Client: The target is a thioesterase superfamily protein from Flavobacteriaceae.

Target sequence: MGTFKLELKLRIDWGDLDMYRHVNNLSFMRFMQSGRVNLWEATGLHKMYAEKNKGAMLVATHCDFKKALYYPGSAIVKTRIAEVGNKSFKIEHHIFDDQNQLCALGNDVSVFYDFSENKTLPIPEDLREILSRY

Starting nanobody: QWQLVESGGGLVQAGGSLRLSCTASGFTVRKFVIGWYRQTAGNEREWVAFIISDDFKIYADSVKGRFTISRDNAKNTVYLQMNSLKPEDTAVYYCAARYPGESDESWGQGTPVTVSS

The two are predicted to dock like this:
Amino acid sequence: MGTFKLELKLRIDWGDLDMYRHVNNLSFMRFMQSGRVNLWEATGLHKMYAEKNKGAMLVATHCDFKKALYYPGSAIVKTRIAEVGNKSFKIEHHIFDDQNQLCALGNDVSVFYDFSENKTLPIPEDLREILSRY
Amino acid sequence: QWQLVESGGGLVQAGGSLRLSCTASGFTVRKFVIGWYRQTAGNEREWVAFIISDDFKIYADSVKGRFTISRDNAKNTVYLQMNSLKPEDTAVYYCAARYPGESDESWGQGTPVTVSS
Repeated sequence: MGTFKLELKLRIDWGDLDMYRHVNNLSFMRFMQSGRVNLWEATGLHKMYAEKNKGAMLVATHCDFKKALYYPGSAIVKTRIAEVGNKSFKIEHHIFDDQNQLCALGNDVSVFYDFSENKTLPIPEDLREILSRY
Repeated sequence: QWQLVESGGGLVQAGGSLRLSCTASGFTVRKFVIGWYRQTAGNEREWVAFIISDDFKIYADSVKGRFTISRDNAKNTVYLQMNSLKPEDTAVYYCAARYPGESDESWGQGTPVTVSS
């Protein structure tokens, strides 16, 4: 299993909690979204979207909950590229608490997409090279 | 008002086949990323298959080669053909749709599938 080059430390807020004072499932999905956006920024995918209307589009996501997160505290989100296909790529997120205990495993499938033409595109070779570093 | 309605679930013996349907009203399936999740008792929903275009589909590793997703734009319907069913495929199957680039998903009510050994 490769290393994670991308990390975010996100503050857990009161609104993230369920009635049992644990971070709720929706907040874990928000943490994964933050990790995904961080990856788009690091790889230049957000810039491709802003300039060319082409970029990553989330297709499917899954979160496997391992351990509760609590307030007060932080969610530490580590994100990496797990696999690069022809038009798609898989993303892994590991979410830790302040004591570096694994709390959730997230997995996404995204595609490279043309938002003007509404179609998937093959991942360009230069983007493929960039994705391989994460 | 727009909706997704799943159908085609039921009881089937291992090795058998089922075809699930997801019919949309109020929006056009061709313009959306549409697919299937499933949920077994006591577990989180897991994605199964998605169709992005007629020529581009993704499948979970656990169902590759056994399940086929397709759509019929004239009927505004997405299908999941499930062959070589295993007891592990027992779950409630949910249709989900998302407009490209948006975060909000629409979900159906689910259709239960039971695969007996």

Consultant: Every structure and outcome here reflects a computed view of the interface, not a laboratory measurement.

Client: Numbering sequentially along each chain, binder R98 in CDR3 rests against target L58 and hydrogen-bonds to the backbone of L58 and V59. Is R98->Q bad news for binding?

Consultant: Yes, predicted binding suffers badly, and no reliable pose emerges. Glutamine can still donate hydrogen bonds, so the missing ingredient may be arginine's reach or positive charge.

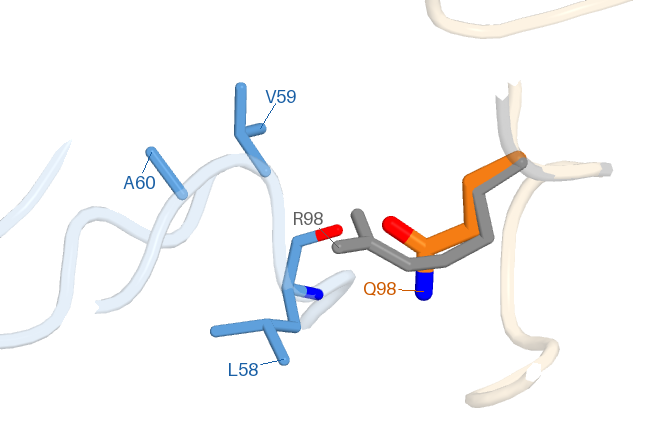
R98->Q overlaid on the earlier pose near target L58, V59 and A60, with the old side chain gray, the new one orange and target residues blue. Each close-up shows one of several predicted models, with close polar atoms joined by dashes; some don't hold up in repeat predictions, and the text doesn't count them.

Client: Would you expect R98->H, at that same spot on the target strand, to destabilise the complex?

Consultant: Yes, it is likely to be greatly destabilised. The binder cannot be placed with confidence, perhaps because histidine is short and mostly uncharged. The starting design remains our template.

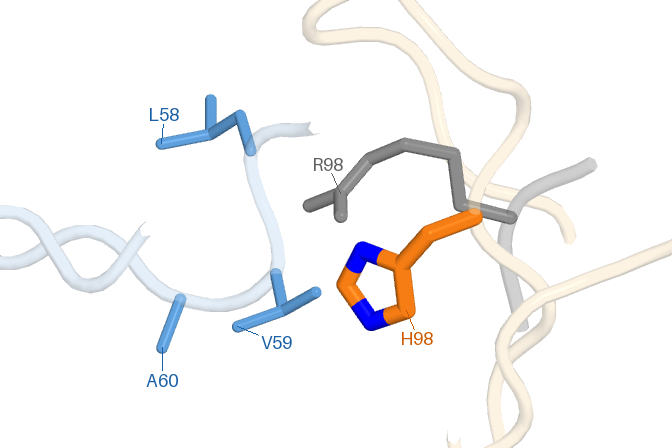
R98->H beside target L58, V59 and A60.

Client: Binder G101 in CDR3 only grazes target M57 and F115. Should I expect G101->D to leave binding intact, or change it?

Consultant: Change it, for the worse, in the prediction. The pose becomes uncertain. The loop may need glycine's flexibility, or a carboxylate may sit poorly beside those hydrophobic residues.

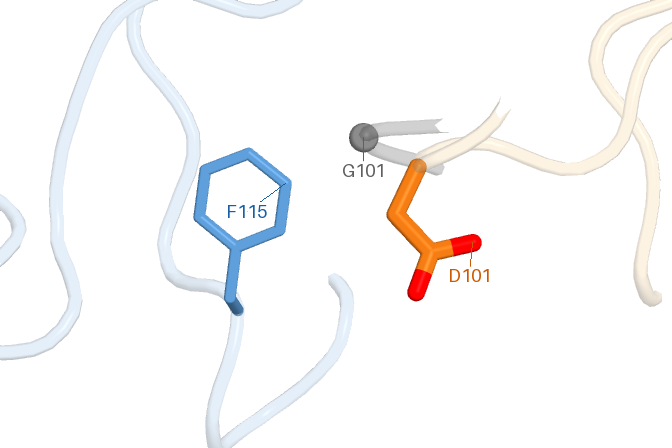
G101->D beside target F115.

Client: Binder F56 in CDR2 lies against target K87, V111 and T120. If we make F56->E, do we lose affinity?

Consultant: No, we are predicted to gain it. Glutamate gives up target V111 but keeps K87 and T120, and its new salt bridge with K87 plausibly explains the gain. Elsewhere, binder Y37 picks up target A60 and a hydrogen bond to the T61 backbone. Against that, binder R98 loses its bond to target V59, and binder E44 nears the like-charged target D64. This variant becomes the template.

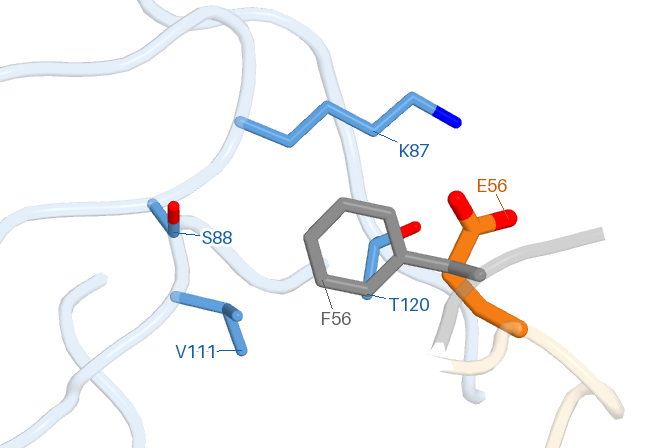
F56->E among target K87, S88, V111 and T120.

Client: Binder F50 in CDR2 sits on target V59 and A60. Frankly, is F50->W bad news?

Consultant: Yes, modelled binding suffers severely, with no dependable pose. The larger indole probably does not fit against this stretch of strand.

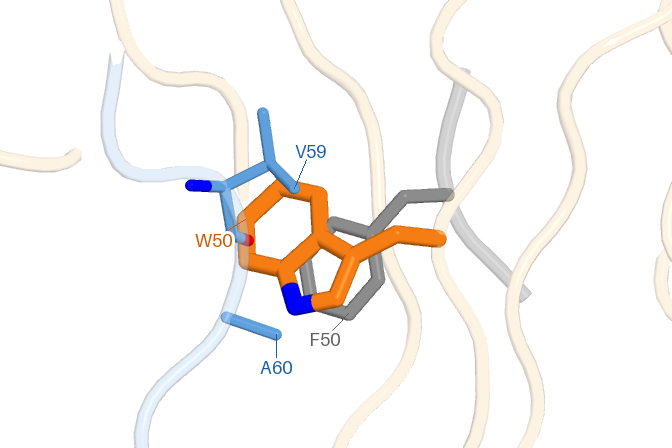
F50->W beside target V59 and A60.

Client: Binder D54 in CDR2 touches target K119 and hydrogen-bonds to the T120 backbone. Would D54->E destabilise the complex?

Consultant: No, predicted stability stays about the same. Glutamate makes no lasting contact with the target, which suggests that aspartate's contacts contribute little. The template keeps D54.

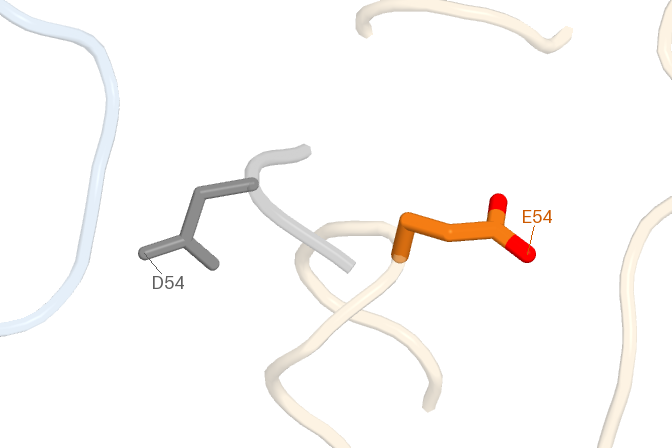
D54->E with the old binder overlaid on the new pose and no target residue near enough to draw.

Client: Binder I52 in CDR2 nestles against target V59, V111, Y113 and T120. Does I52->D leave binding intact, or change it?

Consultant: It changes predicted binding, much for the worse, and no convincing pose remains. Burying a charge in this largely hydrophobic patch is probably costly.

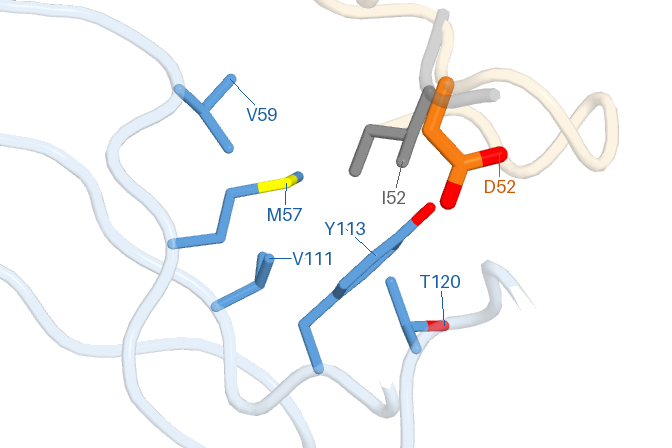
I52->D overlaid on the earlier pose among target M57, V59, V111, Y113 and T120.

Client: If we make I52->L on that same patch, do we lose affinity?

Consultant: No, computed affinity rises greatly. Leucine contacts target M57, V59 and V111, giving up Y113 and T120. In the binder framework, E46 and W47 now touch target H62, W47 adds a backbone hydrogen bond to it, and E44 leaves target D64. Leucine branches farther from the backbone than isoleucine, which may let the whole face seat better. This mutation joins F56->E in the template.

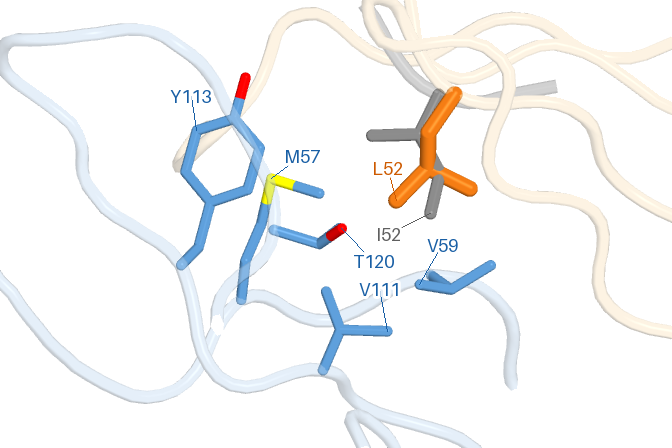
I52->L among target M57, V59, V111, Y113 and T120.

Client: Binder E105 in CDR3 just brushes target V59. Is E105->L bad news for binding?

Consultant: Yes, binding is predicted to suffer. Leucine finds no stable contact. Binder R98 regains its bond to the target V59 backbone but stops packing against L58, and binder Y37 comes off target A60. The mutation may unsettle nearby packing while burying nothing in return.

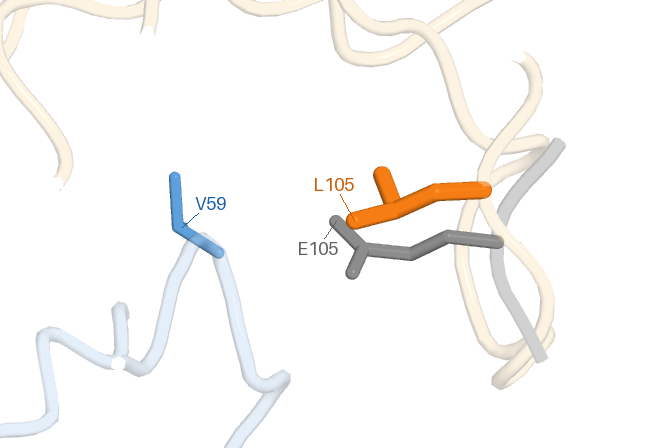
E105->L beside target V59.

Client: In this template, binder R98 leans on target L58. Would you expect R98->F to destabilise the complex?

Consultant: Yes, I would expect severe destabilisation. No trustworthy pose is found, so a large hydrophobic side chain apparently cannot replace what arginine supplies.

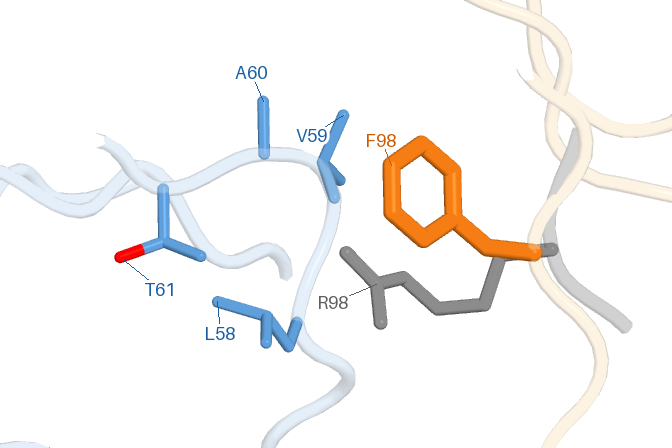
R98->F overlaid on the earlier pose near target L58, V59, A60 and T61.

Client: Binder S103 in CDR3 scarcely reaches target Q33, in a helix. Should S103->Y leave binding intact, or change it?

Consultant: Leave it intact, by the prediction. Tyrosine does settle against target Q33, but this contact seems too peripheral to matter much. The template keeps serine.

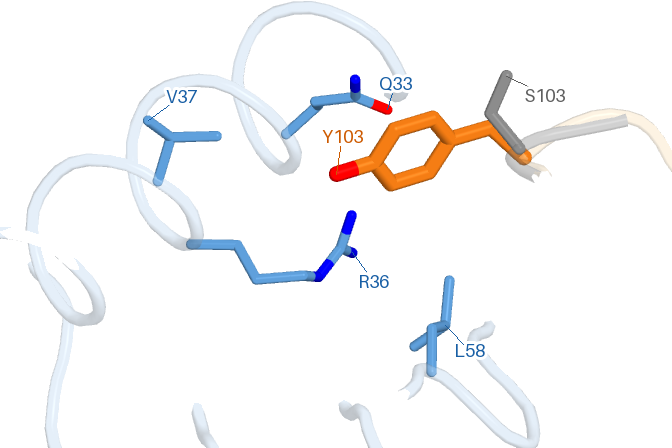
S103->Y near target Q33, R36, V37 and L58.

Client: Binder P100 in CDR3 rests on target M57 and Y113. If we make P100->W, do we lose affinity?

Consultant: Yes, predicted affinity falls sharply. Tryptophan keeps both contacts and adds target F115. However, binder W47 loses its hold on target H62, and binder S53 loses its bond to the target N118 backbone. The bulk may displace other parts of the binder, and the loop may miss proline's rigidity.

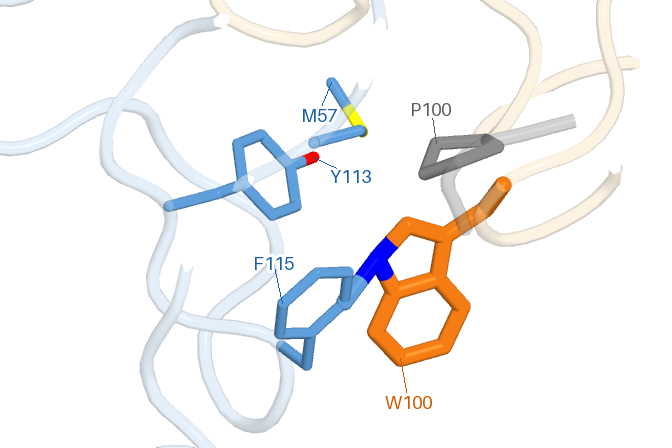
P100->W among target M57, Y113 and F115.

Client: Binder S53 in CDR2 hydrogen-bonds to target Y113 and the N118 backbone. Plainly put, is S53->P bad news?

Consultant: No, good news: predicted binding rises. Proline makes neither bond and only skims target Y113. Binder E46 and W47 stop packing against target H62, while binder E44 leaves target F65 and nears D64 again. These contacts do not explain the gain, though proline may hold CDR2 in a useful shape. The mutation is carried into the template.

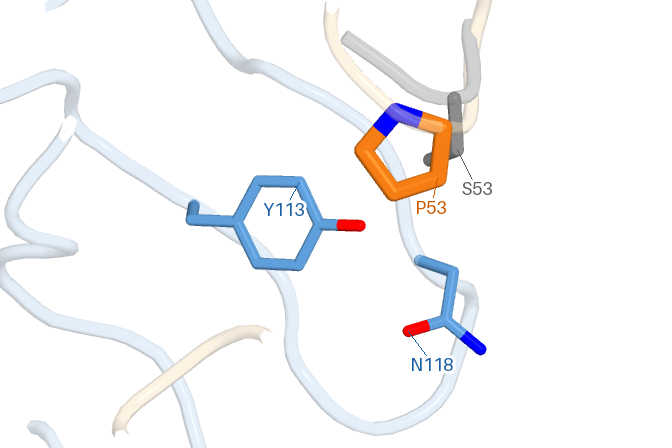
S53->P beside target Y113 and N118.

Client: Binder E105 still has only a glancing contact with target V59. Would E105->W destabilise the complex?

Consultant: Yes, the modelled complex is less stable. Despite its size, tryptophan merely brushes target V59 and A60. The binder framework gains contacts with target T61, H62 and F65, but binder Y37 loses target A60, as it does with leucine here. This position seems to offer a hydrophobic side chain little to hold.

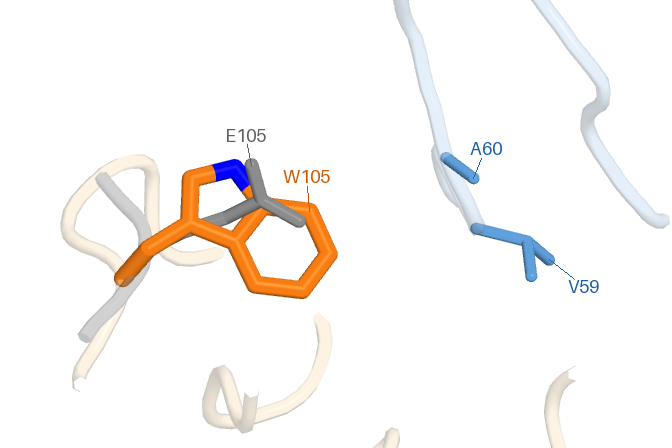
E105->W beside target V59 and A60.

Client: Binder P100 now sits against just target M57. Should I expect P100->Y to leave binding intact, or change it?

Consultant: Expect a change for the worse. Tyrosine touches target M57 and F115 and hydrogen-bonds to N118, and binder D54 gains packing against target T120. As with tryptophan, added contacts do not help, which suggests that proline's effect on loop shape matters more.

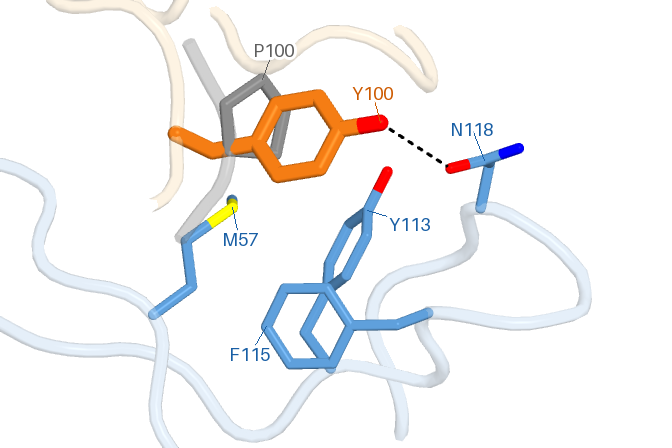
P100->Y among target M57, Y113, F115 and N118.

Client: Binder F50 still covers target V59 and A60. Does F50->L cost us affinity?

Consultant: Yes, computed affinity falls. Leucine keeps both contacts, and binder E44 and I58 gain target F65 and V109 respectively. But binder Y37 loses both target A60 and its bond to the T61 backbone. With tryptophan also disfavored, phenylalanine's size and flat shape seem to suit this site.

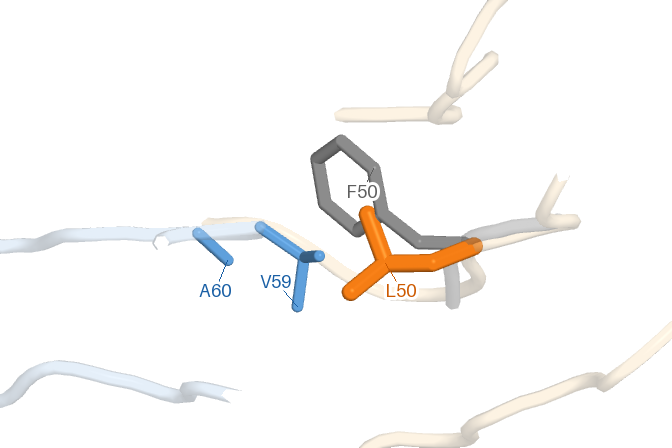
F50->L beside target V59 and A60.

Client: Binder R98 still lies against target L58. Is R98->D bad news for binding?

Consultant: Yes, predicted binding suffers heavily, and the binder has no settled pose. Aspartate shortens the side chain and reverses its charge, so it cannot tell us which property matters more.

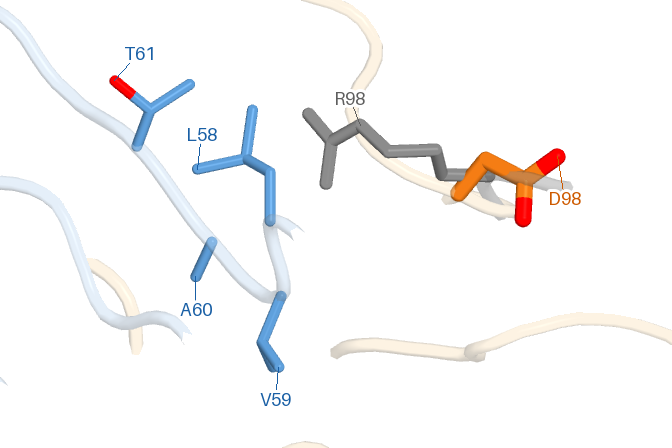
R98->D overlaid on the earlier pose near target L58, V59, A60 and T61.

Client: Which variant comes out best overall?

Consultant: F56->E/I52->L/S53->P, which has a confidently modelled interface and is predicted to bind far better than the start.

Its sequence: QWQLVESGGGLVQAGGSLRLSCTASGFTVRKFVIGWYRQTAGNEREWVAFILPDDEKIYADSVKGRFTISRDNAKNTVYLQMNSLKPEDTAVYYCAARYPGESDESWGQGTPVTVSS

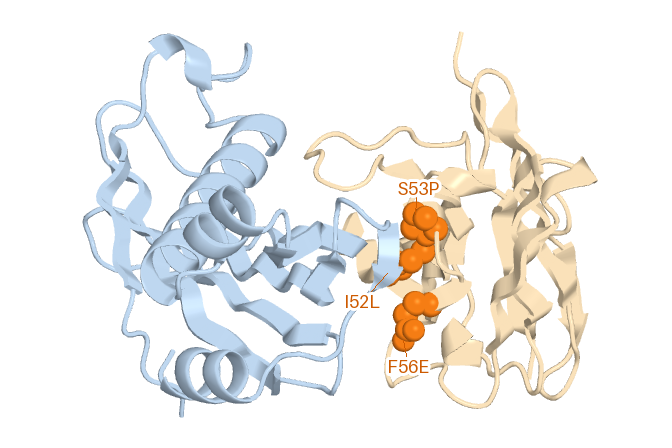
The whole complex, with the target pale blue, the binder pale orange and the side chains of F56->E/I52->L/S53->P as orange spheres.

Client: So what does this target want from a binder?

Consultant: The predictions favor hydrophobic cover for the target's strand residues M57, V59, A60, V109 and V111. Binder V33, Y37, W47, F50 and L52 supply it, with Y37 also bonding to the target T61 backbone. Shape matters here: of the side chains tried, leucine does best at 52 and phenylalanine at 50.

Around that core, they favor a binder with glutamate at 56 to pair with target K87, arginine at 98 against target L58, and prolines at 53 and 100. Binder positions 54 and 103 each tolerate the one alternative tried.

They argue against replacing binder R98, putting aspartate at 52 or 101, placing large aromatics at 100, or making 105 hydrophobic. Extra contacts from a bigger side chain do not by themselves improve predicted binding.